Fitting a nanobody to a helix of a DUF4160 protein

A phenylalanine stands out from a helix near the C-terminus of the DUF4160 domain-containing protein from Longimicrobium sp. In the starting model, a nanobody surrounded this ring with side chains from its framework and its binding loops, the CDRs. The structures and changes in binding described here were all predicted, and none was measured.

Target: MPTVLRVADFAFSFYSNEHEPAHVHATNGDGTAVIEIQTGRIMQELGQIRKKDVRRAVVLVAEHKDQLQSAWTDFAFRRGARK

Starting nanobody: QVQLQESGGGLVQAGGSLRLSCAASERSPSISGMGWFRQGPGKEREFAAAISWSGGNTYYADSVKGRFTISRDNDKNTVYLQMNSLKPDDTAVYYCAALDAGRRSSSDGFGDGFYWGQGTQVTVSS

Modelled complex:
Amino acid sequence: MPTVLRVADFAFSFYSNEHEPAHVHATNGDGTAVIEIQTGRIMQELGQIRKKDVRRAVVLVAEHKDQLQSAWTDFAFRRGARK
Amino acid sequence: QVQLQESGGGLVQAGGSLRLSCAASERSPSISGMGWFRQGPGKEREFAAAISWSGGNTYYADSVKGRFTISRDNDKNTVYLQMNSLKPDDTAVYYCAALDAGRRSSSDGFGDGFYWGQGTQVTVSS
Repeated sequence: MPTVLRVADFAFSFYSNEHEPAHVHATNGDGTAVIEIQTGRIMQELGQIRKKDVRRAVVLVAEHKDQLQSAWTDFAFRRGARK
Repeated sequence: QVQLQESGGGLVQAGGSLRLSCAASERSPSISGMGWFRQGPGKEREFAAAISWSGGNTYYADSVKGRFTISRDNDKNTVYLQMNSLKPDDTAVYYCAALDAGRRSSSDGFGDGFYWGQGTQVTVSS
């Protein structure tokens, strides 16, 4: 999936799971935090991401919430028409 | 449940303009944006334009960019699609869609959390 935002040591990207709330994957060198955009709820932790980095990712999602939500909306609309 | 009603379609000569409207039956806090898809004769349904509720950003398919403008009326649950410089290739049924960011909605098999209107026909003659 393409990266929609790079901030600090995180790459933020979307995956194609249409049946879950709008969420973003925040990936650093250690792993990934899957975070619901509107609430900041941690949906999943993958790999060996440290707790401090998960907390940082939640803060960054909140700081960029409008940008991430808008990008997710674009992603979802473009996928809604795909074969 | 959100219901969508399109209006404004019709027959127009190439080079002309039309304005489509889509009214939602209710405001839902989980809707993240609204937009338009279209399906031309013998073609698959394709994305045309969308507007997000967050930040009011607009998005366009390359085929309509610069000719179509999507907008919203915040006092009404309504989005508009202004279609200028219309071409015969723009002939299609135009479907309004609303995207549910928080939960699965009913769909016609696209599987992506959209509410769908019934469509309005736009026909562009040469």

The ring belongs to the target's Phe77. Numbering runs sequentially along each chain, without an antibody scheme. Every mutation was in the nanobody, and each variant was built on and compared with the best design so far, called the template.

Pro29→Ser/Gly109→Tyr was inferior by the score. Neither position, in CDR1 and CDR3 respectively, had held a steady contact, and the variant could not be placed reliably on the target. Proline and glycine both influence loop shape, but the contacts offered no explanation.

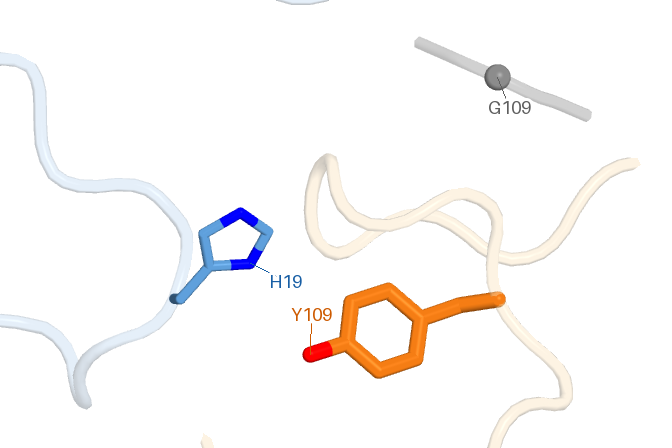
Gly109→Tyr near target His19, overlaid on the template's pose, with the old side chain gray, the new one orange and target residues blue. The close-ups each come from a single predicted structure, whose polar contacts are dashed; a bond that most other predictions lack is treated as absent in the text.

Gly33→Asn/Ser52→Ala was predicted to weaken binding greatly. Gly33 in CDR1 had grazed the target's Thr73 and Phe77, while Ser52 in CDR2 had hydrogen-bonded to Ser70 and rested against Thr73. No dependable complex emerged. Crowding at 33 or the missing hydroxyl at 52 could have been responsible.

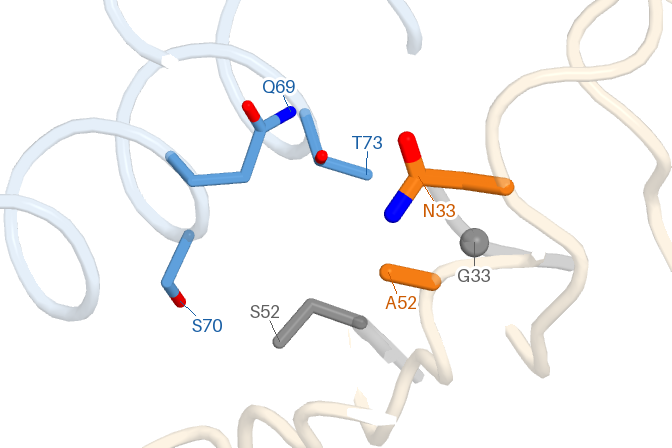
Gly33→Asn/Ser52→Ala beside target Gln69, Ser70 and Thr73.

Ala101→Leu/Gly102→Leu, in CDR3, left the score about level. Leu101 kept alanine's backbone hydrogen bond to the target's Ala22 and its contact with Trp72, and also reached Gln38 and Gln69. Leu102 met Gln38 too. Losses elsewhere, including the bond from the nanobody's Tyr60 backbone to target Arg78, may have offset the added packing, and the template stayed.

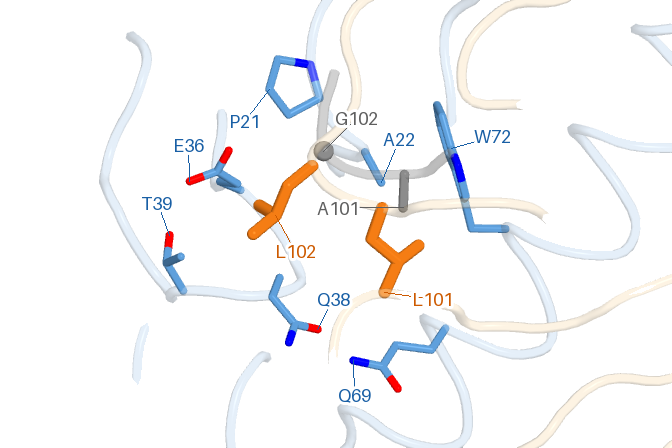
Ala101→Leu/Gly102→Leu among target Pro21, Ala22, Gln38, Gln69 and Trp72.

Gly33→Tyr/Arg104→Leu was far inferior by the score, and its placement was uncertain. Arg104 in CDR3 had made no lasting contact, whereas Gly33 lay right by the target helix. Like the earlier asparagine, tyrosine may have needed room that was not there.

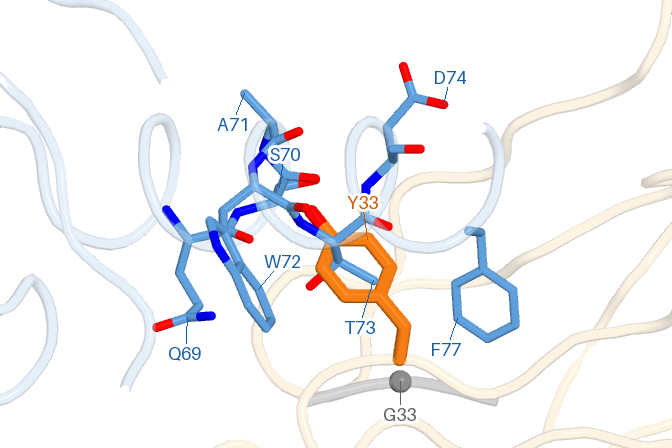
Gly33→Tyr overlaid on the template's pose, with target Gln69, Trp72, Thr73 and Phe77.

With Gly35→Leu/Ser52→Thr, predicted binding fell sharply. Gly35 in CDR1 had just brushed the target's Phe77, and Ser52 had sat against Ser70 and Thr73. Both mutations added bulk facing the helix, so crowding is plausible, though the model settled on no clear arrangement to confirm it.

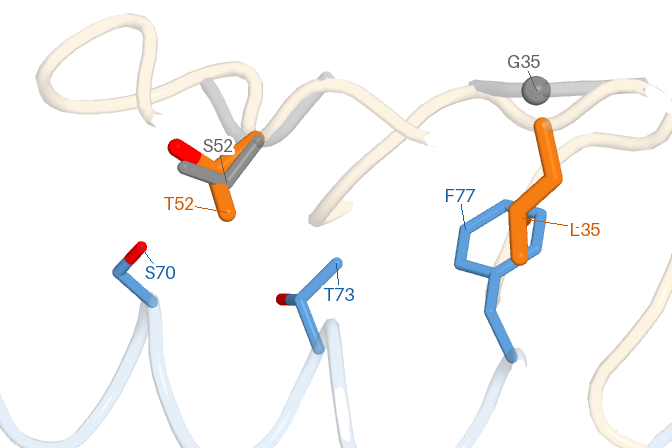
Gly35→Leu/Ser52→Thr overlaid on the template's pose, with target Ser70, Thr73 and Phe77.

Leu99→Ser/Phe110→Ile, both in CDR3, was predicted to weaken binding. Leu99 had covered the target's Trp72, Thr73, Ala76 and Phe77, and serine retained only Phe77. Ile110 skimmed Lys83, where phenylalanine had made no steady contact. A small polar residue probably left this largely hydrophobic patch poorly filled.

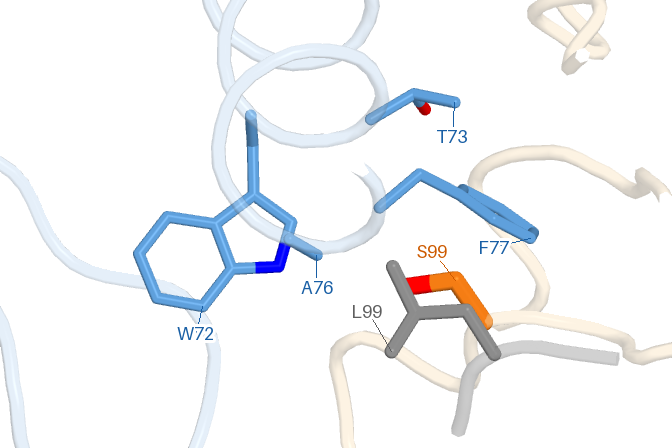
Leu99→Ser facing target Trp72, Thr73, Ala76 and Phe77.

Ser52→Gly/Gly111→Ser made no real difference to the score and was not kept. Position 52 gave up its hold on the target's Ser70 and Thr73, and position 111 in CDR3 its faint contact with Glu18 and His19. The Ser52 hydroxyl thus seemed dispensable, which cast more suspicion on Asn33 in the earlier pairing with Ala52.

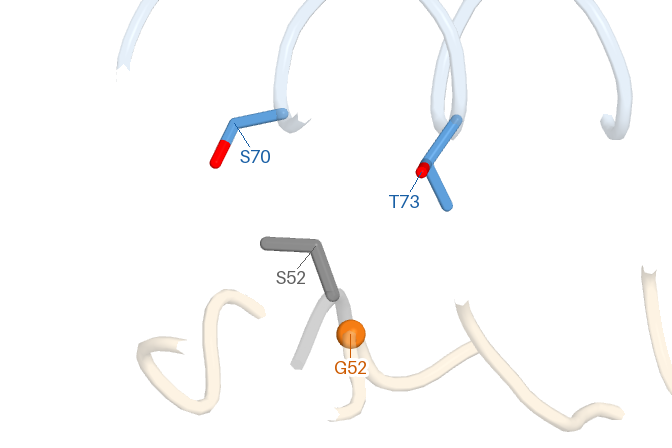
Ser52→Gly beside target Ser70 and Thr73.

Tyr59→Asn/Phe114→Asp was predicted to weaken binding severely, and no credible complex formed. Tyr59 in CDR2 had hydrogen-bonded to both the side chain and backbone of target Ser70 while lying against Asp74. Phe114 in CDR3 had covered Phe77 and Gly80. Asparagine probably lacked the reach, and a charged aspartate is a poor partner for a nonpolar surface.

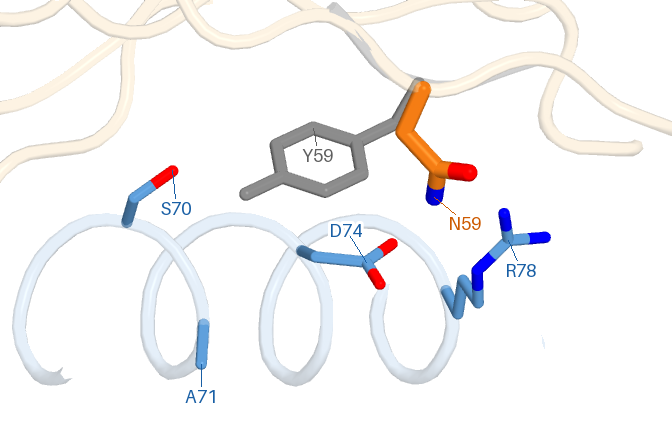
Tyr59→Asn overlaid on the template's pose, with target Ser70, Ala71, Asp74 and Arg78.

Ser32→Gly/Tyr59→Leu/Asp112→Leu came out inferior by the score. Leu59 still touched the target's Asp74 but could not hydrogen-bond to Ser70, and position 32 in CDR1 lost its bond to Thr73. Leu112 in CDR3 found new packing on Trp72, Ala76 and Arg79, apparently too little to make up for the lost polar contacts.

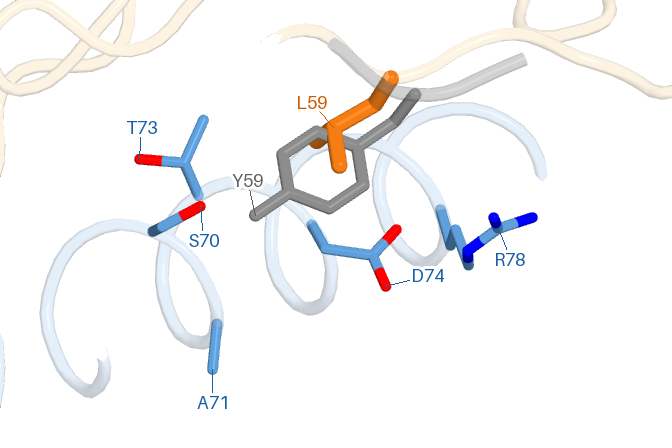
Tyr59→Leu with target Ser70, Thr73, Asp74 and Arg78.

Ser52→Gly/Tyr59→Asn/Leu99→Pro was also inferior by the score, with no trustworthy placement. Glycine at 52 had been tolerated before, so the likelier causes were losing Tyr59's bonds to target Ser70 and replacing Leu99, which had lain across the helix, with a short, backbone-constraining proline.

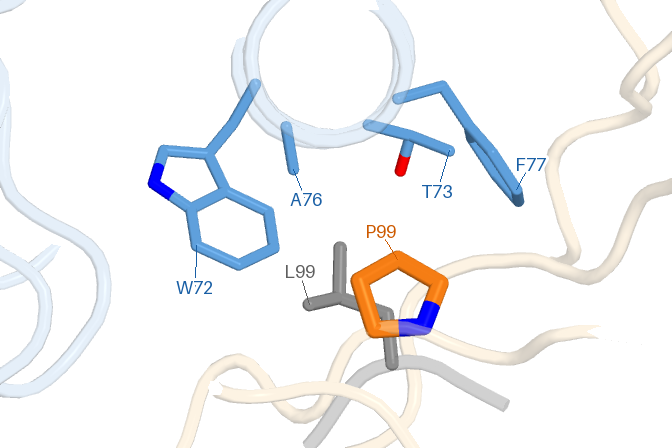
Leu99→Pro near target Trp72, Thr73, Ala76 and Phe77.

Gly55→Leu/Ala101→Phe/Gly111→Ser was predicted to strengthen binding and became the template. Leu55 gave CDR2 a new contact with the target's Asp66. Phe101 spread over Ala22, Ile37, Gln38, Gln69 and Trp72, although alanine's backbone bond to Ala22 was absent, as were the nanobody's bonds from Ser32 and Asn57. Ser111 made no steady contact. The broad ring may suit this recess between helix and loops, but Leu55 could share the credit.

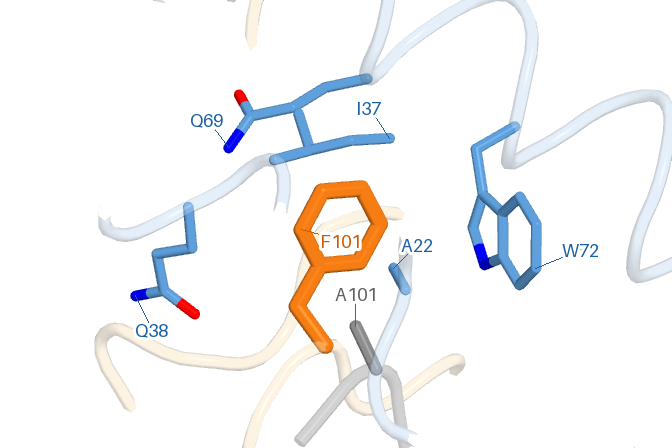
Ala101→Phe among target Ala22, Ile37, Gln38, Gln69 and Trp72.

Ser32→Gly/Asp108→Gly was superior by the score and was carried forward. Ser32 had by then only grazed the target's Thr73, and glycine hydrogen-bonded to it through the backbone. Position 108 in CDR3 had no steady contact either way, yet Phe101 recovered the backbone bond to target Ala22. Flexibility may have let the loops settle. Gly32 had also been in an inferior variant, so its effect may depend on the accompanying mutations.

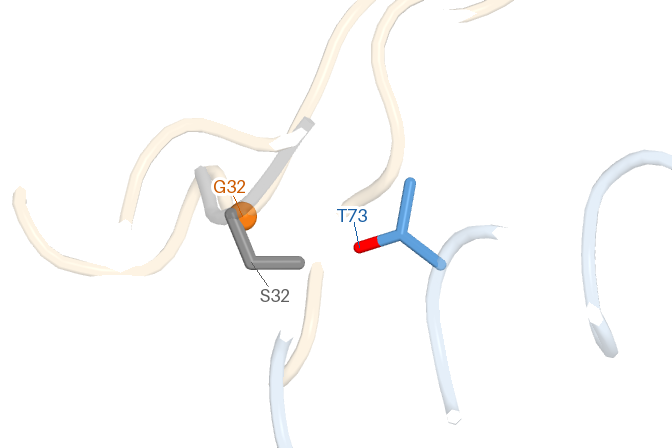
Ser32→Gly beside target Thr73.

For Arg103→Lys/Gly109→Tyr, both in CDR3, the prediction was stronger binding, and this became the template. Lys103 stayed at the fringe, near the target's Glu20 and Pro21. Tyr109 leaned on Lys83, and the neighboring nanobody residue Phe110 gained contacts with target Ser16, Trp72 and Phe75. That repositioning may explain the gain. The same tyrosine had fared poorly alongside Ser29, on a different template.

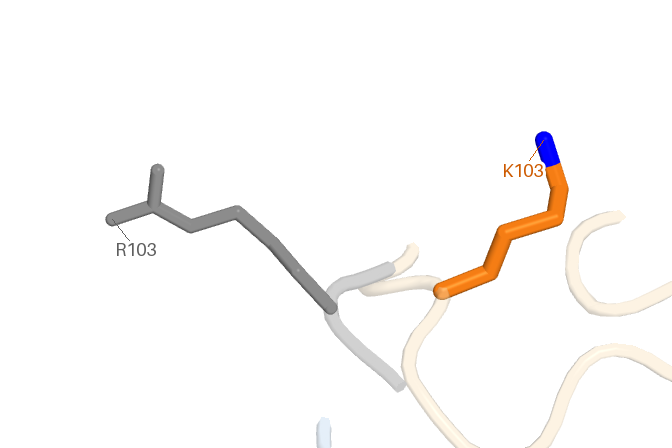
Arg103→Lys, with no target residue close enough to be drawn.

Gly102→Ser/Gly113→Leu, again in CDR3, proved superior by the score and was adopted. Ser102 only brushed the target's Pro21, as glycine had, and Leu113 made slight new contact with Trp72. Elsewhere, the nanobody's Asn57 and Tyr59 gained hydrogen bonds to target Ser70 and Arg104 met Glu20, while Gly32, Ser52 and Ser54 lost bonds. This mixed exchange did not clearly explain the improvement.

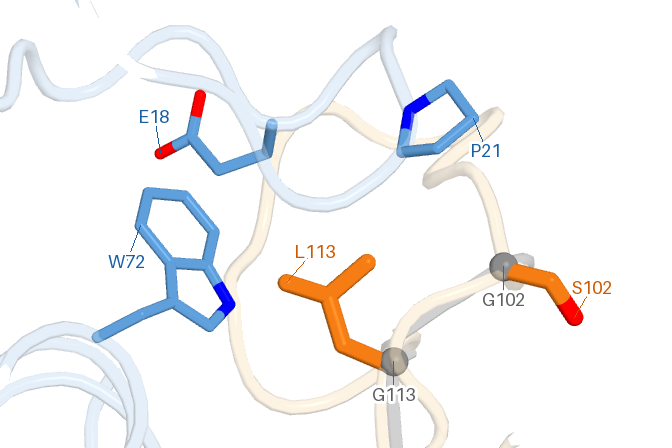
Gly102→Ser/Gly113→Leu near target Glu18, Pro21 and Trp72.

Ala50→Asn/Phe101→Tyr was predicted to weaken binding. Asn50 in CDR2 kept alanine's contact with the target's Phe77 and added a hydrogen bond to Asp74. Tyr101 bonded to Thr73 and the Gln69 backbone but no longer packed against Gln38. The nanobody's Tyr59 and Tyr109 lost their bonds to the target backbone. Burying polar groups means stripping them of water, which may have cost more than the new bonds repaid.

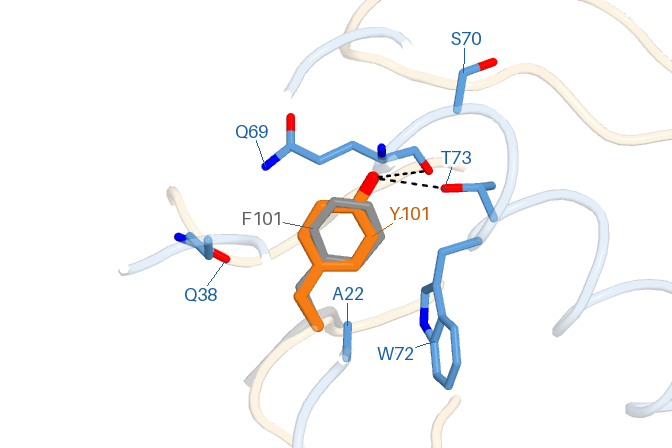
Phe101→Tyr among target Ala22, Gln38, Gln69, Trp72 and Thr73.

Gly33→Asn/Ser102→Asn/Ser105→Lys was much inferior by the score, and the model could not position it with confidence. Ser102 had been peripheral, and Ser105 in CDR3 had bonded through its backbone to target His19. Any of the mutations could have contributed, but a side chain at 33, close to the target's Thr73 and Phe77, had again coincided with a large drop.

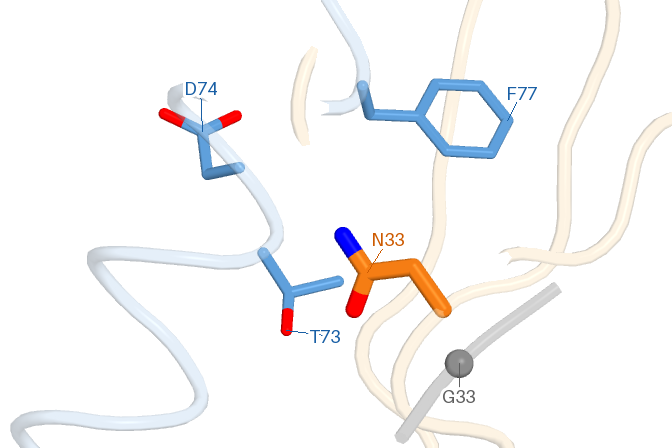
Gly33→Asn beside target Thr73, Asp74 and Phe77.

Leu113→Val/Phe114→Leu was predicted to weaken binding drastically, leaving no well-defined complex. Leu113 had only skimmed the target's Trp72, but Phe114 had covered Ala76, Phe77 and Gly80. Since variants with either aspartate or leucine at 114 did badly, the flat aromatic ring may matter beyond its hydrophobicity, though neither change was tested alone.

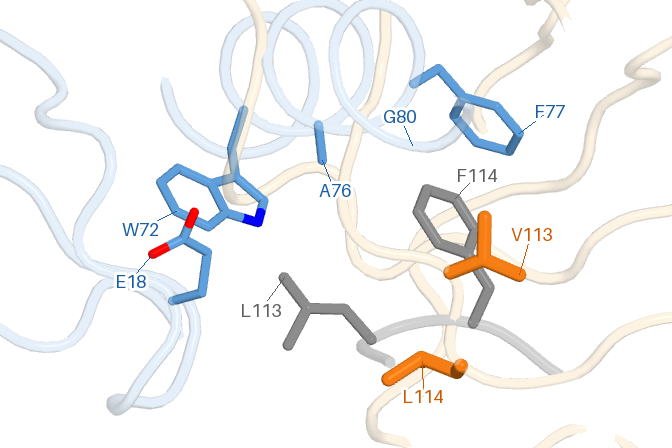
Leu113→Val/Phe114→Leu overlaid on the template's pose, with target Trp72, Ala76, Phe77 and Gly80.

The best design was therefore the template reached with Gly102→Ser/Gly113→Leu. It was far superior to the start by the score, with a confidently predicted interface, and carried Ser32→Gly/Gly55→Leu/Ala101→Phe/Gly102→Ser/Arg103→Lys/Asp108→Gly/Gly109→Tyr/Gly111→Ser/Gly113→Leu.

Final nanobody: QVQLQESGGGLVQAGGSLRLSCAASERSPSIGGMGWFRQGPGKEREFAAAISWSLGNTYYADSVKGRFTISRDNDKNTVYLQMNSLKPDDTAVYYCAALDFSKRSSSGYFSDLFYWGQGTQVTVSS

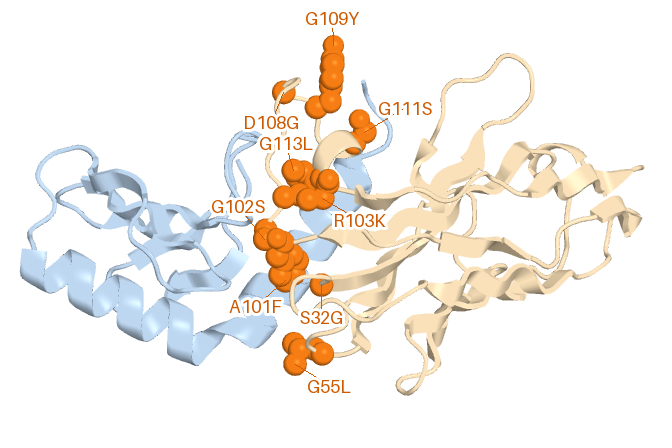
The final complex, with the target pale blue, the nanobody pale orange and side chains that differ from the start as orange spheres.

For this target, the predictions favor a nonpolar enclosure around Phe77, made from the nanobody's framework Phe37 and Phe47, a small Ala50, Leu99 and an aromatic Phe114. They also favor nanobody rings around target Trp72: Phe101 reaching toward Ala22 and Gln38, and Phe110 toward Phe75. At the polar edges, the best model used Tyr59 and Asn57 to hydrogen-bond to target Ser70, Leu55 against Asp66, Arg104 in a salt bridge with Glu20, and Tyr109 against Lys83.

The predictions argue against side chains at nanobody position 33, bulk at 35, shortening Tyr59, Leu99 or Phe114, and adding polar groups at 50 and 101 together. Because mutations always came in groups, these preferences are inferences, best supported where several variants agreed. Overall, they favor glycine where the helix comes closest, hydrophobic side chains over its nonpolar face and hydrogen bonds around the rim.